Biochemist: How does a binder grip a surface that mixes greasy side chains, prolines, charges and exposed backbone? The target is an antibiotic biosynthesis monooxygenase from unclassified Betaproteobacteria.

Its sequence is: MILEVAILHIKPEEMSRFEAAFPKAEAIVSSIPGYISHELQRCIETKGRYHFLIRWESVEAHMVNFRQSPKLQDFRALVGPFFAQPPVAEHFERVTASHI

The starting minibinder, 94 residues long, is: SELERLRERTEELLRRLAEVQRRIYRKSGGSRDYGEALNLILFLMYLIDQVGAAMEAEADGELTEEEREELKRTAEEFFSQAEEFIREMEAKLQ

The predicted pose of the binder on its target:
């Protein structure tokens, strides 16, 4: 199990439209083999900045099952027009956890 | 057209990067090279969207010369970065 952290920068004037469109994009990602869960977080301090957190069974689930799927183009069509900058993404493994 | 050629070059580099990134992962898993490949891929995908928007603006008569030159300059910078990265990785991955 790994965590993808994608940093998204949305045009400030498009934030409401982005958030309204995102449920359809979520449906695409959640349909991918190896998807576990996700969360979209809006940065409090920086307008237009979001974290899209996705838990995958493996890096391959993200990089092969999603990114080499024709569904990637559907996802990009739904959210890509809102970006003010290219996304940046990394993958993380859990080292420790404290649950609340 | 110039914008069509930018799109085609972006798509070609994207295909090559995807192949290289898969090989990096198979050889060494998650690494700095893997992460660099991912973020170049994300930028090239963003660039495809920007070129597409520019092509629409051009068709509508709404693309300024300044916007065209900025897009071309941005694209060429990232083409150079992607090409250099691919060459470096292909030498390492043999």
């Amino acid at each position: 199990m790994i965590l993808e952290v994608a940093i998204l920068h949305i045009k400030p004037e498009e934030m409401s439209r982005f958030e309204a469109a995102f449920p359809k994009a979520e449906a695409i990602v959640s349909s991918i083999p190896g998807y576990i869960s996700h969360e979209l977080q809006r940065c409090i301090e920086t307008k237009g900045r979001y974290h899209f957190l996705i838990r995958w069974e493996s890096v391959e689930a993200h990089m092969v099952n999603f990114r080499q799927s024709p569904k990637l183009q559907d996802f990009r069509a739904l959210v890509g027009p809102f970006f003010a900058q290219p996304p940046v993404a990394e993958h993380f493994e859990r080292v420790t956890a404290s649950h609340i | 057209s110039e914008l069509e050629r930018l799109r085609e070059r972006t798509e070609e580099l994207l295909r090559r990067l995807a192949e290289v990134q898969r090989r990096i992962y198979r050889k060494s898993g998650g690494s700095r090279d893997y992460g660099e490949a991912l973020n170049l891929i994300l930028f090239l995908m963003y660039l495809i969207d920007q070129v597409g928007a520019a092509m629409e603006a051009e068709a509508d008569g709404e693309l300024t010369e300044e916007e065209r030159e900025e897009l071309k300059r941005t694209a060429e910078e990232f083409f150079s970065q992607a090409e250099e990265f691919i060459r470096e990785m292909e030498a390492k991955l043999q």

Structural biologist: Mostly through its second helix. All the structures and binding changes here are computed, not measured.

Biochemist: Take Y25V/D49R first. The binder's Y25, in helix 1, rests on the target's V59, and D49, in helix 2, forms a salt bridge with target R76. Is this an upgrade?

Structural biologist: No, a large predicted downgrade, with no reliable bound arrangement. Arginine facing R76 probably causes repulsion, though shrinking Y25 could contribute. The starting design remains the incumbent, our best so far.

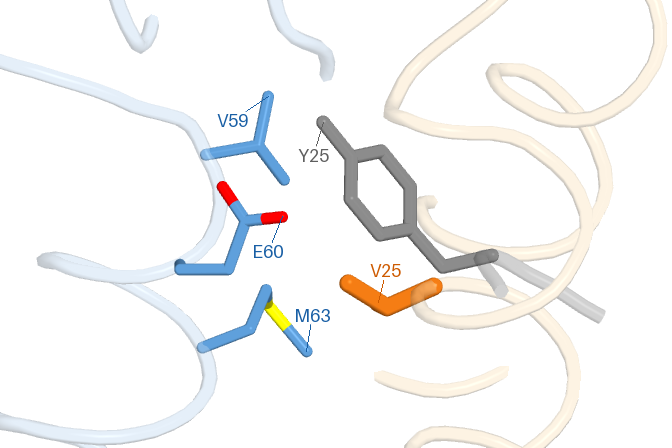
Y25V laid onto the earlier design's pose, with the old side chain gray, the new one orange, and target V59, E60 and M63 blue. Dashes in these pictures mark polar contacts in a single prediction; some don't hold up in repeat predictions, and the text doesn't count them.

Biochemist: With only D49S, replacing that partner of R76, is the binder weaker or stronger?

Structural biologist: Much weaker, by prediction, and again it cannot be placed confidently. Serine is short and neutral, which suggests that the salt bridge itself matters.

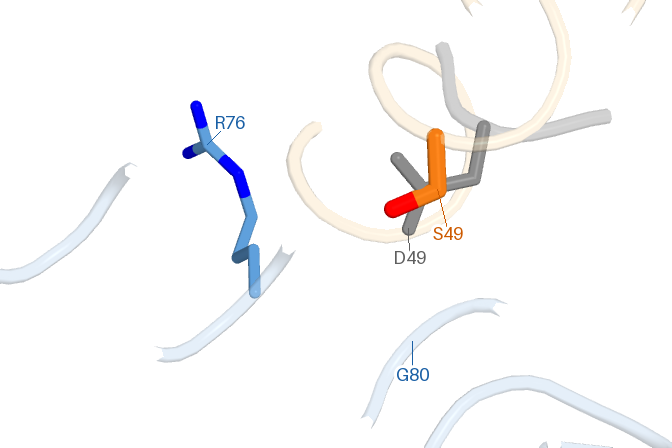
D49S beside target R76 and G80.

Biochemist: M45, a turn away, lies against target L72 and R76, with a backbone hydrogen bond to the latter. M45E: keep or toss?

Structural biologist: Keep; modelled binding improves greatly, giving a new incumbent. Glutamate retains the hydrogen bond and forms salt bridges with target R67 and R76, so it likely suits this positive patch better than neutral methionine. Elsewhere, binder Y25 gains a hydrogen bond to target E60, and F78 in helix 3 meets target P86.

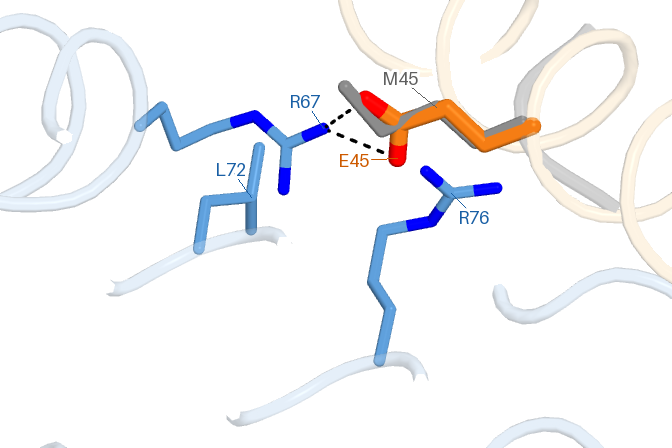
M45E with target R67, L72 and R76.

Biochemist: Binder Y46 covers the target loop from F83 to P86 and hydrogen-bonds to the A84 backbone. If the incumbent acquires Y46R/D49S, also changing the aspartate paired with R76, which way does binding move?

Structural biologist: Sharply downward, the prediction says, and no convincing pose emerges. D49S is already damaging alone, so the arginine's share is unclear.

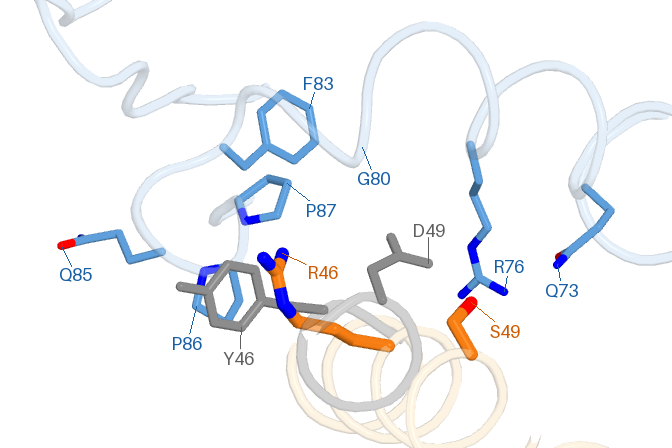
Y46R/D49S with target residues including R76, F83 and P86.

Biochemist: A basic question: what does E45D/Y46V do to affinity? It alters both the glutamate between the arginines and the tyrosine on that loop.

Structural biologist: It greatly reduces predicted affinity. Aspartate still bridges both arginines, but valine reaches only P86, while binder L38 loses target R67 and F78 loses P86. I suspect the uncovered loop, although the shorter acid may also cost something.

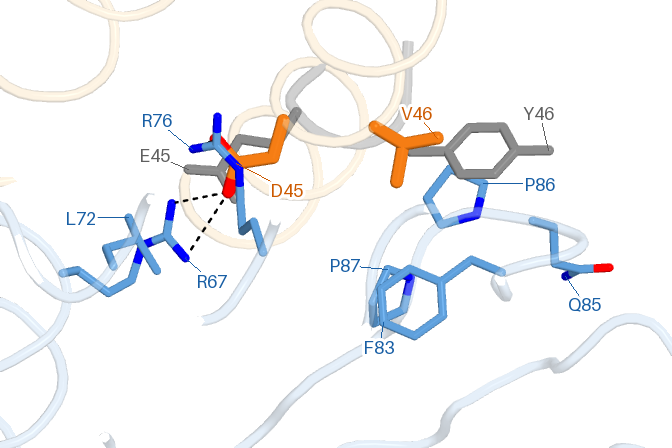
E45D/Y46V with target residues including R67, R76, F83 and P86.

Biochemist: Binder Y25 now leans on target E60 and hydrogen-bonds to it. Would a Y25H variant beat the incumbent?

Structural biologist: Probably not; they are predicted to be even, so Y25 stays. Histidine touches E60 without the hydrogen bond. Binder R22 picks up target Q68, while L42 and F78 lose target A89 and P86. That hydrogen bond seems dispensable.

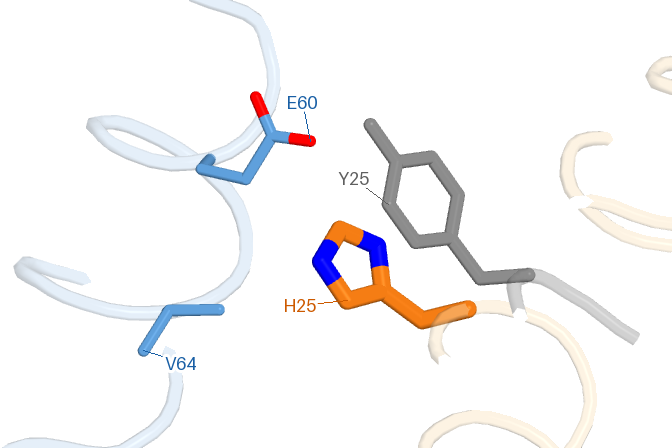
Y25H near target E60 and V64.

Biochemist: Is Y46S alone an upgrade, replacing the ring that spans target F83 to P86?

Structural biologist: No, a computed downgrade. Serine contacts only P86, the bond to A84 disappears, and binder L42 leaves A89. A small side chain apparently covers too little of the loop.

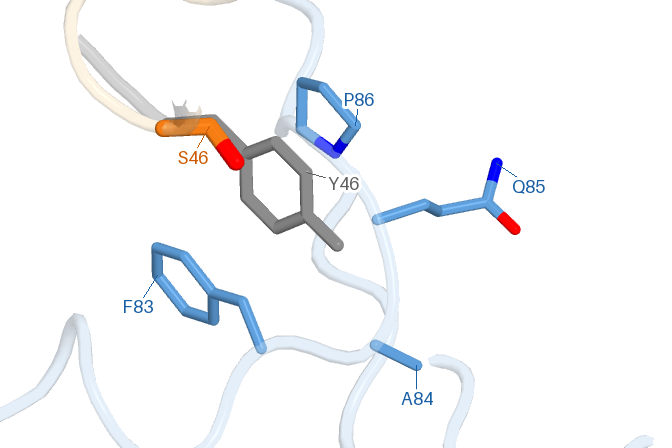
Y46S against target F83, A84, Q85 and P86.

Biochemist: N39, in helix 2, touches V88 on a target strand and hydrogen-bonds to the A89 backbone. Weaker or stronger with N39V/Y46M, which also swaps the loop-covering tyrosine?

Structural biologist: Far weaker in the model. Methionine still spans the loop, without the A84 bond, but valine makes no lasting contact, and binder L42 and F78 lose A89 and P86. Valine's side chain cannot hydrogen-bond to the strand, a plausible cause, though this step doesn't separate the mutations.

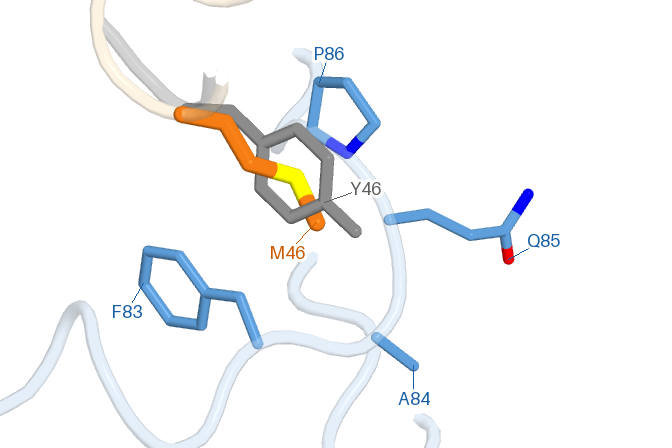
Y46M against target F83 through P86.

Biochemist: G30 sits in a binder loop with no stable hold on the target. Keep or toss G30Y?

Structural biologist: Keep; predicted binding improves, and this becomes the incumbent. Y30 lies on target V59 and hydrogen-bonds to E60, while binder Y25 gives up E60 and Y34 gives up V59. The loop may offer a better approach to that patch.

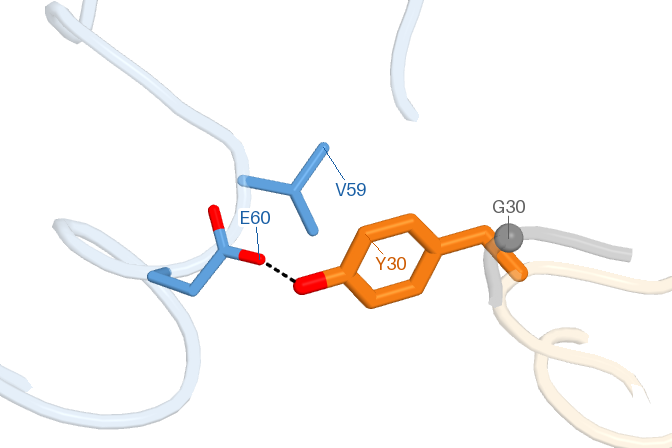
G30Y beside target V59 and E60.

Biochemist: Binder Q50, in helix 2, only grazes target F83. Suppose the incumbent takes Q50Y: where does binding go?

Structural biologist: Probably nowhere; the prediction stays flat. Tyrosine finds no persistent contact, so its bulk seems unused. Q50 stays.

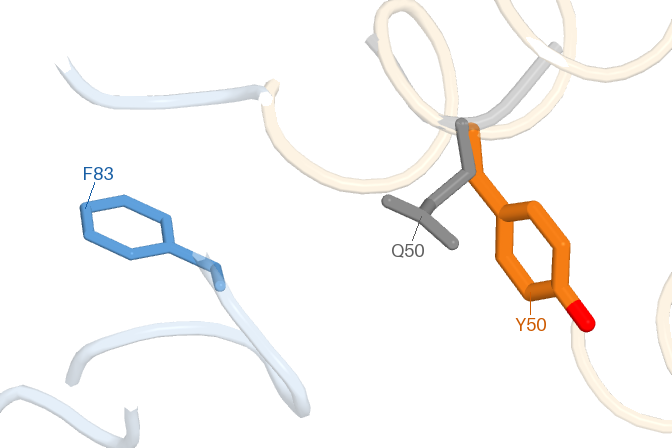
Q50Y near target F83.

Biochemist: And what does A18D do to affinity? That helix 1 alanine has no regular partner on the target.

Structural biologist: It leaves computed affinity alone and isn't adopted. Aspartate has no partner either, presumably being too far away.

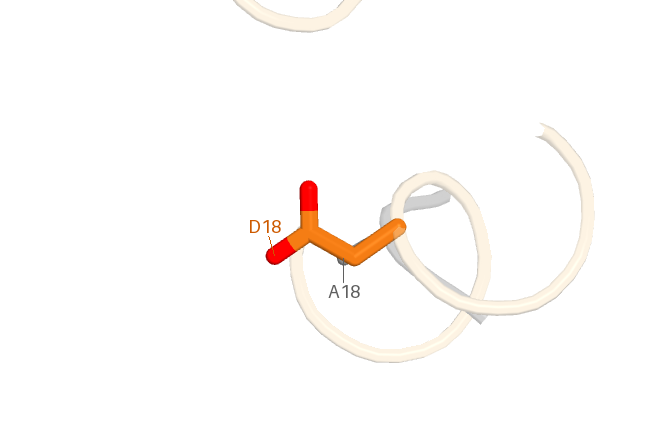
A18D, with no target residue close enough to draw.

Biochemist: In helix 2, F43 touches target P86, while A53 makes no sustained contact. Would F43K/A53Y outdo the incumbent?

Structural biologist: Most likely, yes: it is predicted to bind better, and both mutations carry forward. Lysine keeps the P86 contact, Y53 reaches target G80 and P81, and binder L42 regains A89. Aromatic rings often sit well on proline and glycine, which could explain the gain, but neither mutation appears alone.

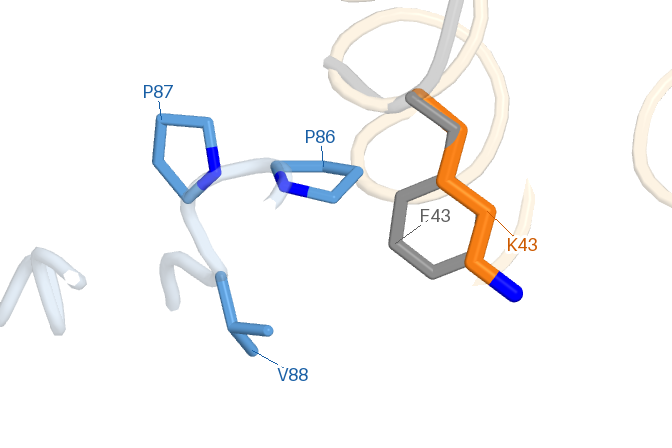
F43K with target P86, P87 and V88.

Biochemist: Y46F removes the hydroxyl from the tyrosine that covers the target loop and bonds to A84. An upgrade?

Structural biologist: More of a sidegrade in the prediction, so Y46 stays. Phenylalanine spans F83 to P86 without the hydrogen bond, suggesting that the ring does most of the work.

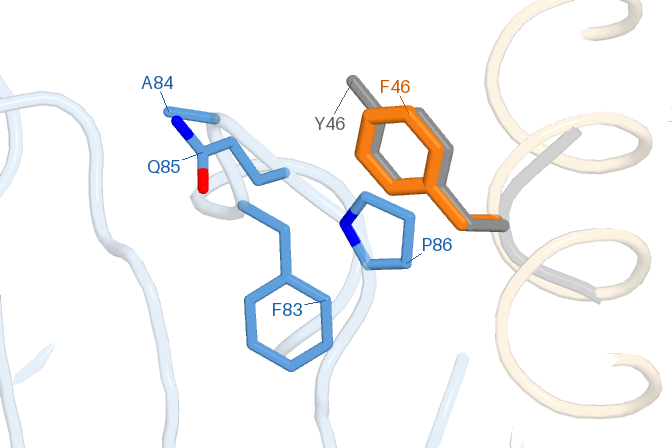
Y46F against target F83 through P86.

Biochemist: Binder Q21, in helix 1, just brushes target M63, and K43 rests on P86. Is Q21M/K43Q weaker or stronger?

Structural biologist: Neither, as modelled, and the incumbent stands. Methionine settles on M63 and glutamine keeps P86, while binder L38 loses A89. Position 43 seems not to need a positive charge, though opposing effects could cancel.

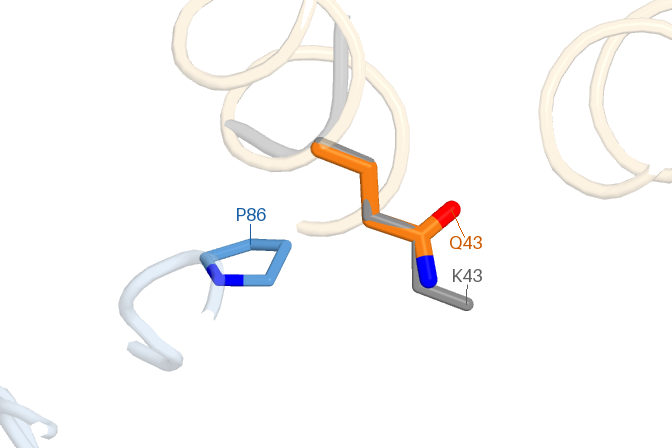
K43Q beside target P86.

Biochemist: In helix 2, Y34 contacts target M63, and L38 contacts M63, R67 and A89. Y34F/L38H: keep or toss?

Structural biologist: Either; expected binding is about the same, so the incumbent stays. Both new residues touch M63 and histidine retains R67, but positions 38 and 42 lose A89. Those contacts appear expendable here.

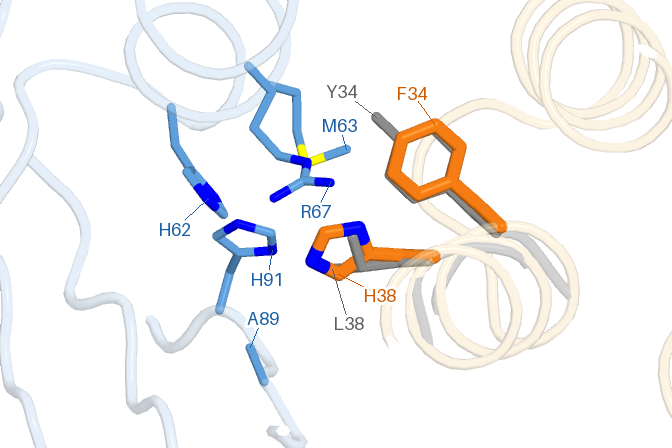
Y34F/L38H with target residues including M63, R67 and A89.

Biochemist: If that leucine, against M63, R67 and A89, changes through L38E instead, which direction does binding move?

Structural biologist: Downward, by prediction, despite a new salt bridge to R67. Glutamate keeps M63, and positions 38 and 42 again lose A89. The histidine variant tolerates that loss, so the likelier cost is stripping water from a charge beside M63, when E45 already pairs with R67.

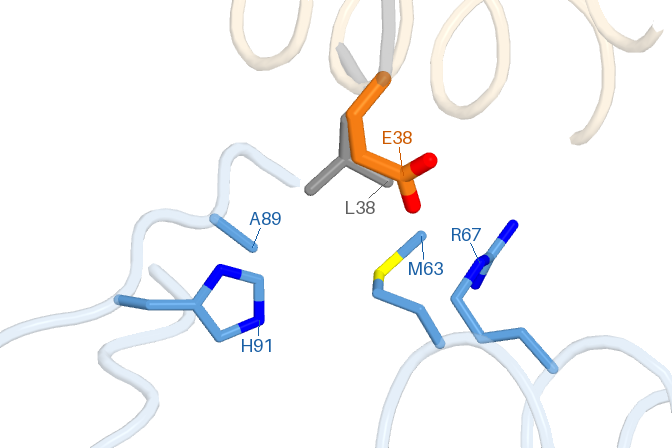
L38E with target M63, R67, A89 and H91.

Biochemist: Which design comes out best overall?

Structural biologist: The one carrying G30Y/F43K/M45E/A53Y, predicted to bind far better than the start.

Its sequence is: SELERLRERTEELLRRLAEVQRRIYRKSGYSRDYGEALNLILKLEYLIDQVGYAMEAEADGELTEEEREELKRTAEEFFSQAEEFIREMEAKLQ

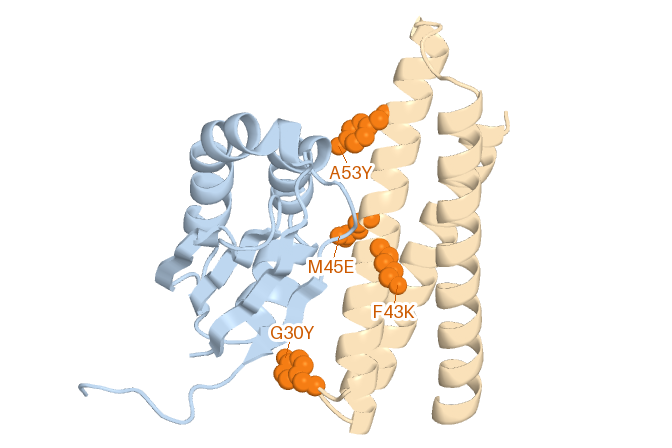
The final complex, with the target pale blue, the binder pale orange, and side chains that differ from the start as orange spheres.

Biochemist: So what does this target want from a binder?

Structural biologist: The predictions favor acids at binder positions 45 and 49, facing target R67 and R76, and an aromatic ring at 46 across F83 to P86. They favor tyrosine at 30 against V59 and E60. Less certainly, since the evidence comes from paired mutations, they favor asparagine at 39 for the A89 backbone and tyrosine at 53 over G80 and P81. Uncharged residues at 34, 38 and 42 cover M63 and the strand, while 18, 25, 43 and 50 show some latitude. They argue against losing the acid at 49, putting a small residue at 46, or adding an acid at 38, even one that makes a salt bridge.